Researcher: This site on small ribosomal subunit protein bS6, from Candidatus Gottesmanbacteria, mixes acidic and basic side chains with nonpolar patches across helices and loops. How does an antibody Fv cover such a surface without burying charges that lack partners?

The target sequence is: MRTYELMLIVRPEVSFTEKSAEEMIHTFVGAGEARVTSVTVWGKRPLAYPINKLTEGFYVVATLTSPALRSSDLEARAASDTNIVRFLLTLKA

The starting heavy and light chains are: VH: QVQLVESGGGLIQPGGSLRLSCAASGFTISVYYMSWVRQAPGKGLEWVSVITLLGTTYYADSVKGRFTISRDNSKNTLYLQMNSLRAEDTAVYYCARLYNGPHSFGYWGQGTLVTVSS VL: QSALTQPPSASGSPGQSVTISCTGTSSDVVNFFFVSWYQQHPGKAPKLMIYEVSKRLSGVPDRFSGSKSGNTASLTVSGLQAEDEADYYCSSYAKSSSKNVFGGGTKLTVL

Modelled complex:
């Protein structure tokens, strides 16, 4: 069992509550692949540089536990979903 | 508990219109891709339409220009407005929630039957 | 004509294995990273069994497995049981057109 931190950045036109942010994280990671232990909505924030002509993104940060997440699967999901701007997955333990 | 309940099906004459509704519970409709899939009696599954998180819509060629997918996020409800109905539109219409982006139909309603006949 | 081709039928005896194929006919769908498999019993809604080629949805028995090779995805049902008798559909996603497509379906008979 490993602990991960996930930062998910979605298009700024998408609005979340705490509940809907958790649902989005579950959708992105796959409920059978990881357990979400916490979700924090950071909200709209500037991007460090423009991505696809966007200057802002909607940021959600989650802590996950999983036997093994494959970042290549998350990369494929992000690349195929035009609402996802970027993600960063960090192994914590 | 995720539930999708379709309604609004029935018998209609060719050229008529119907609006299907799909009441969603146990999840927030606005953060999922939502889709309609139909199945003519004794036939296979046919994808009809999808609406994205931003409200962008896509349609199968067979229904483009006649059907409109929409949602009301305040009512957590998906709609399919069907105009200029034809006999080949006769099918069970399923509401579906996509599982991980636009790729997999993770949850399905029970379906509602639309019959287009004179 | 679907861009995904499945055999119209397949059969096996209890305890045996059966493989159902799903062959892409368009370069847009032959990537097959997003192949899904659905089981449909008569009078029921379809049920997602496998997503992203080989990942089982929670609660799906491990005797259901998915794979791909070239332009063909496969669903294998091992240890066949009577309740496995159903229609099976594959689907894929065409990113360039943002459309989903289903195969024509395979009727699995347990003998």
């Amino acid at each position: 069992m490993r602990t991960y931190e996930l930062m998910l950045i979605v298009r700024p036109e998408v609005s979340f509550t705490e509940k809907s942010a958790e649902e989005m994280i579950h959708t992105f990671v796959g409920a059978g692949e990881a357990r979400v232990t916490s979700v924090t909505v950071w909200g709209k924030r500037p991007l460090a540089y423009p991505i696809n002509k966007l200057t802002e993104g909607f940021y959600v940060v989650a802590t996950l536990t999983s036997p093994a997440l494959r970042s290549s699967d998350l990369e494929a999901r992000a690349a195929s979903d035009t609402n996802i701007v970027r993600f960063l997955l960090t192994l914590k333990a | 508990q995720v539930q999708l309940v379709e309604s609004g099906g029935g018998l209609i004459q060719p050229g008529g219109s119907l609006r299907l509704s799909c009441a969603a519970s146990g999840f927030t409709i606005s953060v999922y891709y939502m889709s309609w899939v139909r199945q003519a009696p004794g036939k296979g599954l046919e994808w009809v339409s999808v609406i994205t998180l931003l409200g962008t819509t896509y349609y199968a060629d067979s229904v483009k220009g006649r059907f409109t997918i929409s949602r009301d996020n305040s009512k957590n409800t998906l709609y399919l407005q069907m105009n200029s109905l034809r006999a080949e539109d006769t099918a069970v219409y399923y509401c579906a929630r996509l599982y991980n982006g636009p790729h997999s139909f993770g949850y399905w309603g029970q379906g509602t039957l639309v019959t287009v006949s004179s | 004509q679907s861009a995904l081709t499945q055999p119209p039928s397949a059969s096996g005896s209890p305890g045996q294995s059966v493989t159902i194929s799903c062959t892409g006919t368009s370069s847009d769908v032959v990537n097959f990273f997003f192949v899904s498999w659905y089981q449909q019993h008569p009078g029921k809604a379809p049920k997602l069994m496998i997503y992203e080629v080989s990942k089982r949805l929670s609660g799906v028995p491990d005797r259901f497995s998915g794979s791909k090779s070239g332009n063909t995805a496969s669903l294998t049902v091992s240890g066949l049981q009577a309740e496995d008798e159903a229609d099976y559909y594959c689907s894929s996603y065409a990113k360039s057109s943002s459309k989903n497509v289903f195969g024509g379906g395979t009727k699995l008979t347990v003998l």

Modeller: All structures here, and all verdicts on binding, are computed rather than measured. Numbering runs sequentially along each chain. Binder residues are labelled heavy or light; all others are the target's.

Researcher: Is heavy L53N + heavy L54Q a neutral change for binding?

Modeller: No, it's predicted to be very detrimental. In CDR-H2, heavy Leu53 lies against Met24, and heavy Leu54 against Arg11, Glu13, Val14 and Asn83. The variant has no reliable pose. Polar amides may suit this partly greasy patch poorly, though neither can be blamed alone.

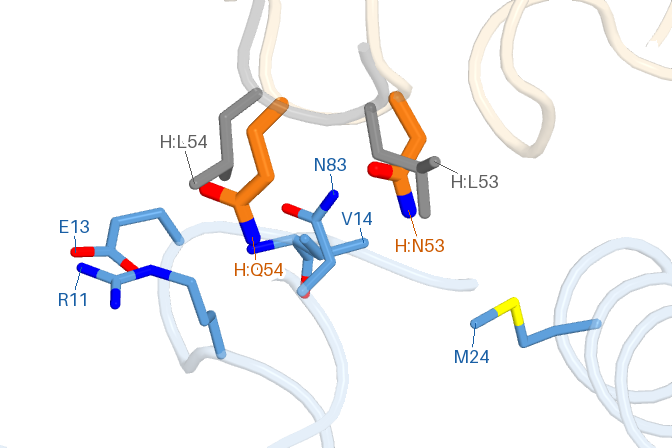
Heavy L53N + heavy L54Q laid onto the earlier pose near Arg11, Glu13, Val14, Met24 and Asn83, with old side chains gray, new ones orange and target residues blue. In every panel, a dashed line is a polar contact in that particular model; some don't hold up in repeat predictions, and the text doesn't count them.

Researcher: Should heavy T28I + light F33Y + light Y51H be considered a gain-of-binding variant?

Modeller: No, it's predicted to lose binding heavily. Heavy Thr28 in CDR-H1 hydrogen-bonds to Glu23, light Phe33 in CDR-L1 covers Asp73 and Ala76, and the framework's light Tyr51 hydrogen-bonds to Glu33. Isoleucine lacks the hydroxyl and histidine has less reach, but without a trustworthy pose the cause is unclear.

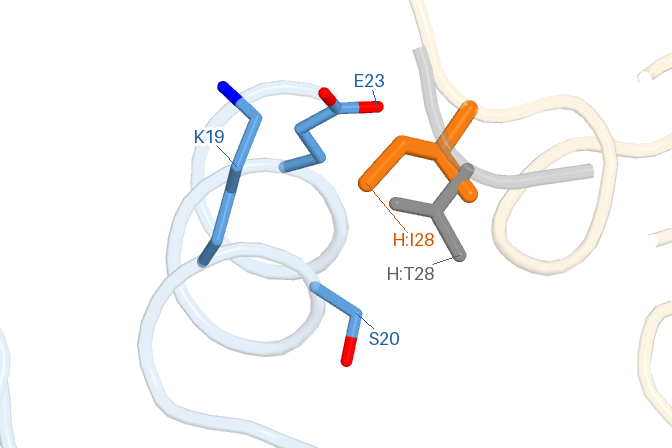
Heavy T28I beside Lys19, Ser20 and Glu23.

Researcher: Is heavy L54V + light F33R an upgrade?

Modeller: Yes, a predicted upgrade, and it becomes the current lead. Heavy Val54 keeps Arg11 and Glu13 while releasing Val14 and Asn83. Light Arg33 still touches Ala76, and adds a salt bridge to Asp73 and a hydrogen bond to the Ser72 backbone. Heavy Tyr32 also trades Thr27 contact for a hydrogen bond to Glu23. Charge pairing or a neater fit could each contribute.

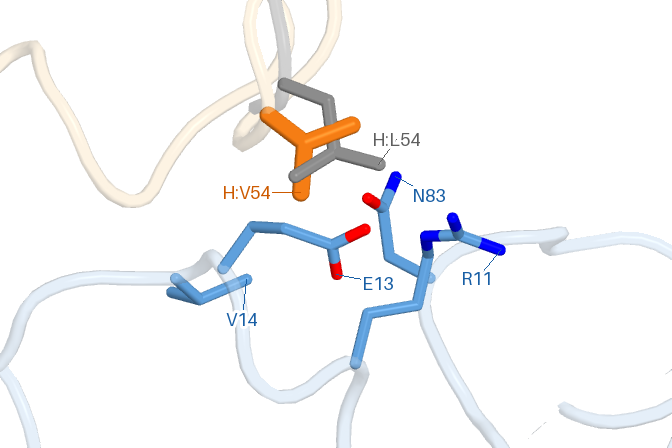
Heavy L54V near Arg11, Glu13, Val14 and Asn83.

Researcher: Does heavy Y32F raise, lower or preserve binding?

Modeller: It's predicted to preserve it, so the current lead stays. Removing this CDR-H1 hydroxyl costs the hydrogen bond to Glu23, but the ring still touches that residue and now reaches Thr27, which may compensate.

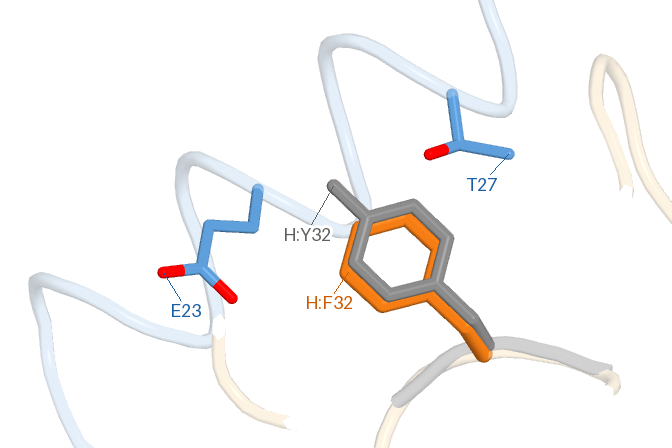
Heavy Y32F beside Glu23 and Thr27.

Researcher: Does binding survive heavy Y33V intact?

Modeller: No, it's predicted to weaken sharply. Heavy Tyr33, also in CDR-H1, rests against Asp81 and hydrogen-bonds to it and Asn83. Valine has neither the reach nor a polar group, which may be why no dependable pose emerges.

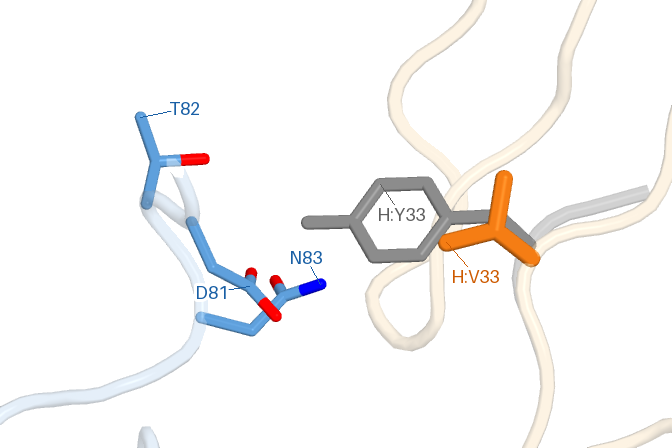
Heavy Y33V near Asp81, Thr82 and Asn83.

Researcher: Assume heavy L53D + light Y51H + light K55N were introduced. Is binding predicted to drop?

Modeller: Yes, steeply, leaving the pose uncertain. Heavy Leu53 contacts Met24 and Asn83, light Tyr51 bonds to Glu33, and light Lys55 in CDR-L2 forms salt bridges with Glu33 and Asp73. Placing a charge beside methionine while disturbing both partners of Glu33 could hurt in several ways.

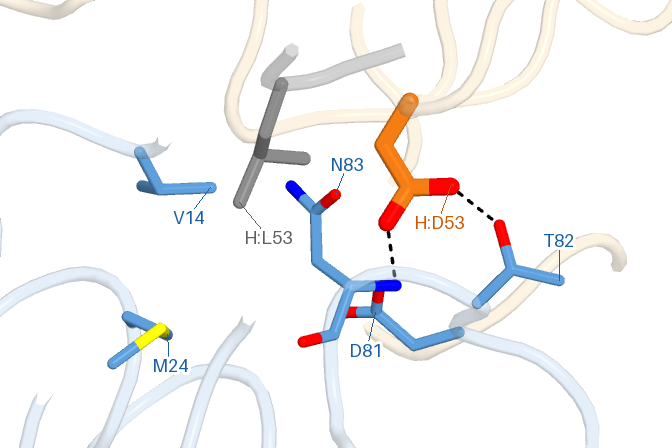
Heavy L53D near Val14, Met24, Asp81, Thr82 and Asn83.

Researcher: Is heavy Y33L neutral for binding?

Modeller: No, it's predicted to be very detrimental, again without a credible pose. Leucine is larger than valine but cannot make tyrosine's hydrogen bonds to Asp81 and Asn83 either, suggesting that aliphatic bulk is insufficient here.

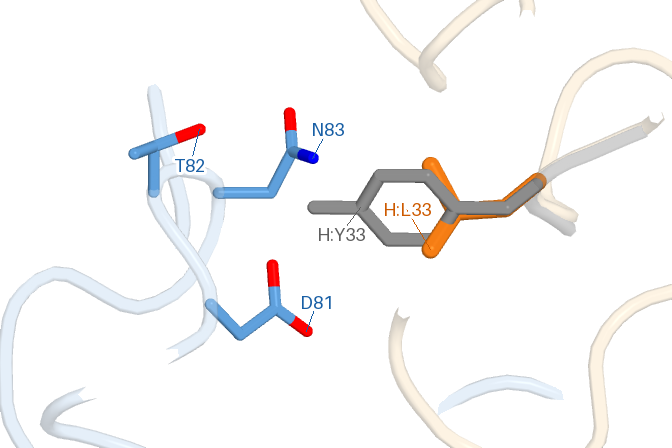
Heavy Y33L laid onto the earlier pose near Asp81, Thr82 and Asn83.

Researcher: Should heavy V54M count as a gain-of-binding variant?

Modeller: No, it's predicted to lose binding. Methionine keeps valine's contacts with Arg11 and Glu13 and adds Val14, so the contacts don't explain the loss. Perhaps a long, flexible chain costs more to hold in place.

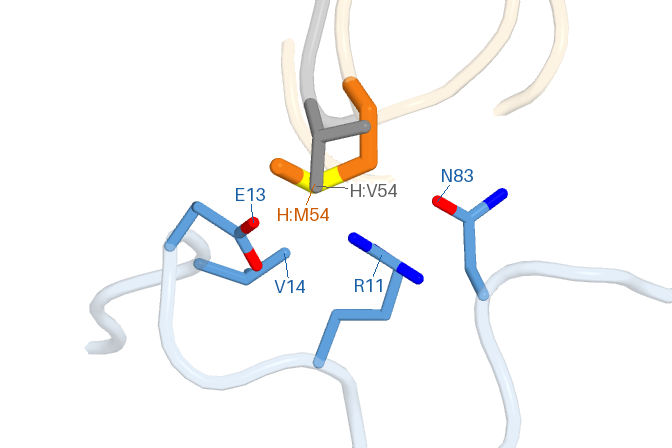
Heavy V54M near Arg11, Glu13, Val14 and Asn83.

Researcher: Is light F34Q an upgrade?

Modeller: No, a predicted downgrade. The ring of light Phe34 in CDR-L1 spans Ala76, Arg77 and Ser80, whereas glutamine offers only a hydrogen bond to the Ala76 backbone. Several heavy-chain contacts also rearrange. That bond probably cannot replace broad coverage of the helix.

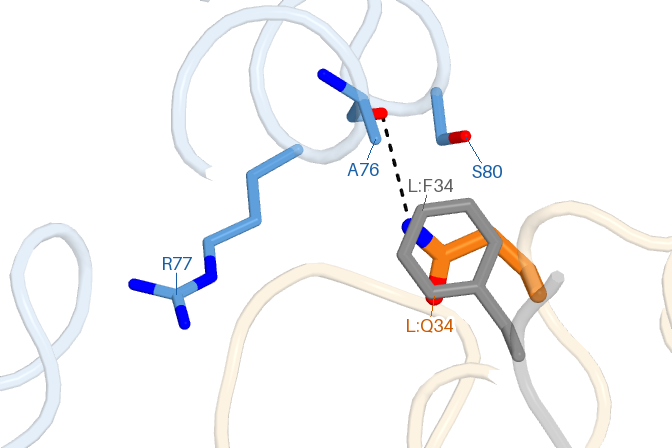
Light F34Q beside Ala76, Arg77 and Ser80.

Researcher: Does heavy T28I + light F34M raise, lower or preserve binding?

Modeller: It lowers predicted binding. Heavy Ile28 adds contact with Lys19 and keeps its backbone bond to Glu23, but loses the side-chain bond, and heavy Tyr32 loses its own. Light Met34 holds Ala76 and Ser80 but misses Arg77. Either substitution could be responsible.

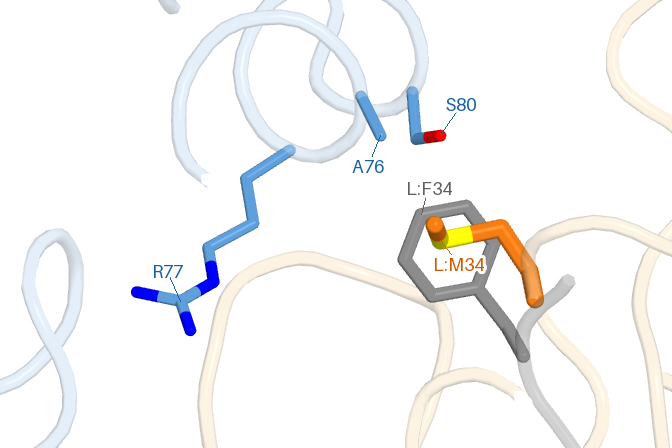
Light F34M beside Ala76, Arg77 and Ser80.

Researcher: Does binding survive heavy Y32H + light R33N + light Y93M intact?

Modeller: Yes, and it's predicted to improve, making this the current lead. Heavy His32 keeps the hydrogen bond to Glu23 with less packing. In CDR-L3, light Met93 settles against Ser80, which tyrosine only grazed. Light Asn33 makes no lasting contact, so the arginine's salt bridge to Asp73 appears dispensable in this combination. No single substitution can take the credit.

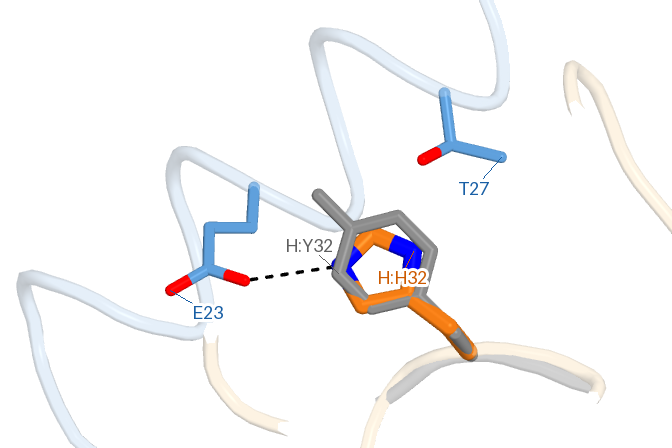
Heavy Y32H beside Glu23 and Thr27.

Researcher: Assume light E52K were introduced. Is binding predicted to drop?

Modeller: Yes, by a lot. Light Glu52 in CDR-L2 forms a salt bridge with Arg77, despite sitting near the like-charged Asp73. Lysine pairs with Asp73 instead but faces Arg70 and Arg77. The pose shifts, and heavy Thr28 and heavy His32 lose hydrogen bonds to Glu23. The Arg77 pairing may help position the whole Fv.

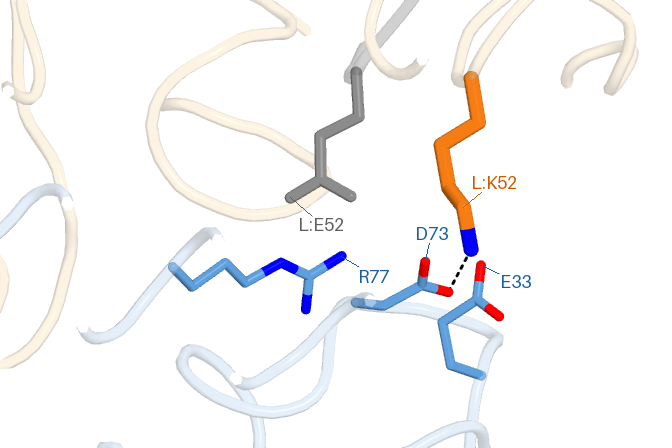
Light E52K near Glu33, Asp73 and Arg77.

Researcher: Is heavy V54L a neutral change?

Modeller: No, it's predicted to be very detrimental, although it restores the starting residue. Valine touches Glu13 in the current lead. Leucine, in a shifted pose, meets Val10, Asp81, Asn83 and Ile84, while heavy Tyr33 loses its bond to Asp81. The compact side chain seems to suit this lead's arrangement better.

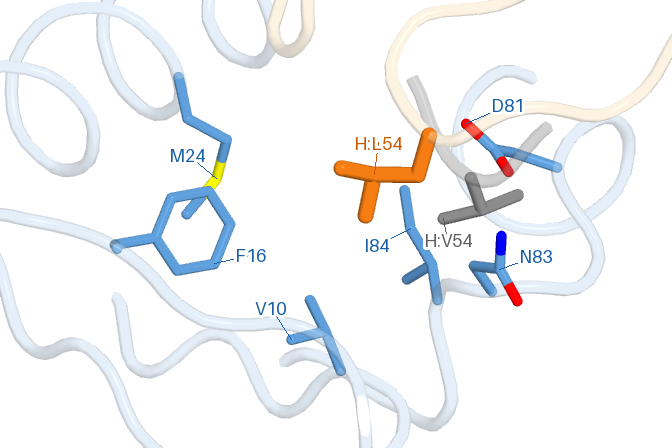
Heavy V54L, with the old binder laid onto the new pose, near Val10, Phe16, Met24, Asp81, Asn83 and Ile84.

Researcher: Should heavy N100I be considered a gain-of-binding variant?

Modeller: Yes, it's predicted to gain greatly and becomes the current lead. Heavy Asn100 in CDR-H3 only brushes Thr27 and Arg77, whereas isoleucine nestles against Phe28, Gly30 and Arg77. Heavy Tyr99 gains a hydrogen bond to the Gly32 backbone, and heavy Gly101 a backbone-to-backbone bond with Thr27. Filling this nonpolar spot probably seats the loop, outweighing the lost links from heavy His103 to Ser80 and light Lys55 to Glu33.

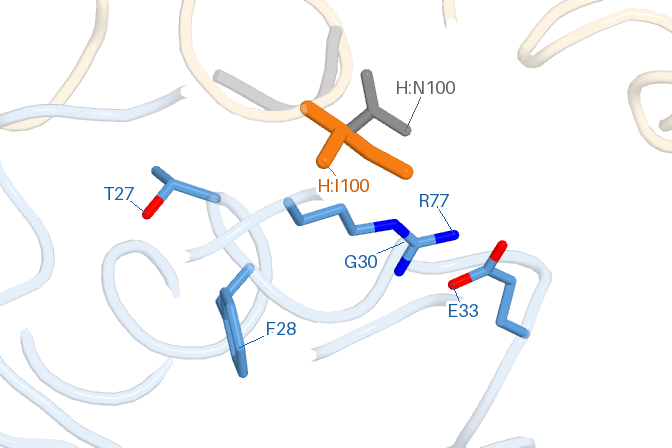
Heavy N100I near Thr27, Phe28, Gly30, Glu33 and Arg77.

Researcher: Is heavy F27I + heavy Y33W + light F34I an upgrade?

Modeller: No, a large predicted downgrade. Heavy position 27 in CDR-H1 skims Glu23 with either residue, and heavy Trp33 keeps tyrosine's contact and hydrogen bond with Asp81. Light Ile34, however, loses hold of Ala76, Arg77 and Ser80, while heavy Ile100 leaves Phe28. Losing the light-chain ring is a plausible cause, but it isn't isolated.

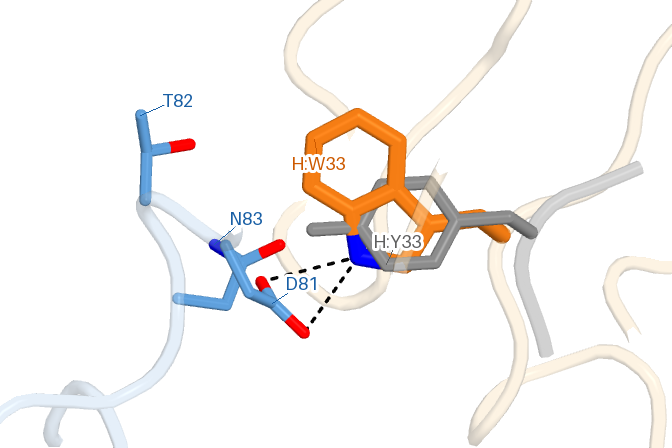
Heavy Y33W near Asp81, Thr82 and Asn83.

Researcher: Which design comes out best overall?

Modeller: The one carrying heavy Y32H + heavy L54V + heavy N100I + light F33N + light Y93M. Its modelled interface is confident, and it is predicted to bind far better than the start.

Its sequences are: VH: QVQLVESGGGLIQPGGSLRLSCAASGFTISVHYMSWVRQAPGKGLEWVSVITLVGTTYYADSVKGRFTISRDNSKNTLYLQMNSLRAEDTAVYYCARLYIGPHSFGYWGQGTLVTVSS VL: QSALTQPPSASGSPGQSVTISCTGTSSDVVNFNFVSWYQQHPGKAPKLMIYEVSKRLSGVPDRFSGSKSGNTASLTVSGLQAEDEADYYCSSMAKSSSKNVFGGGTKLTVL

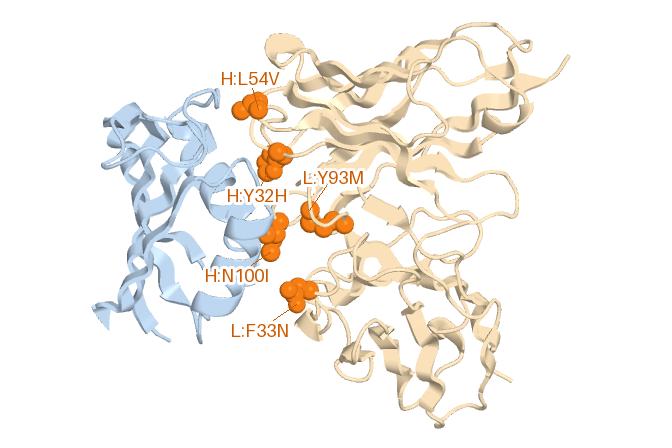
The final complex, with the target pale blue, the binder pale orange and side chains that differ from the start as orange spheres.

Researcher: What does this target want from a binder?

Modeller: The predictions favor nonpolar isoleucine at heavy 100 against Phe28, compact valine at heavy 54, tyrosine at heavy 33 bonding to Asp81, phenylalanine at light 34 across the helix, and glutamate at light 52 facing Arg77. With less certainty, since they changed only in combinations, they favor keeping heavy Thr28, heavy Leu53, light Tyr51 and light Lys55, and adopting heavy His32 and light Met93. Light 33 seems to need no direct contact.

They disfavor aliphatic replacements for heavy Tyr33 or light Phe34, glutamine at light 34, longer chains at heavy 54 and a positive charge at light 52. Extra contacts help little in these models if the binder must shift and surrender existing ones.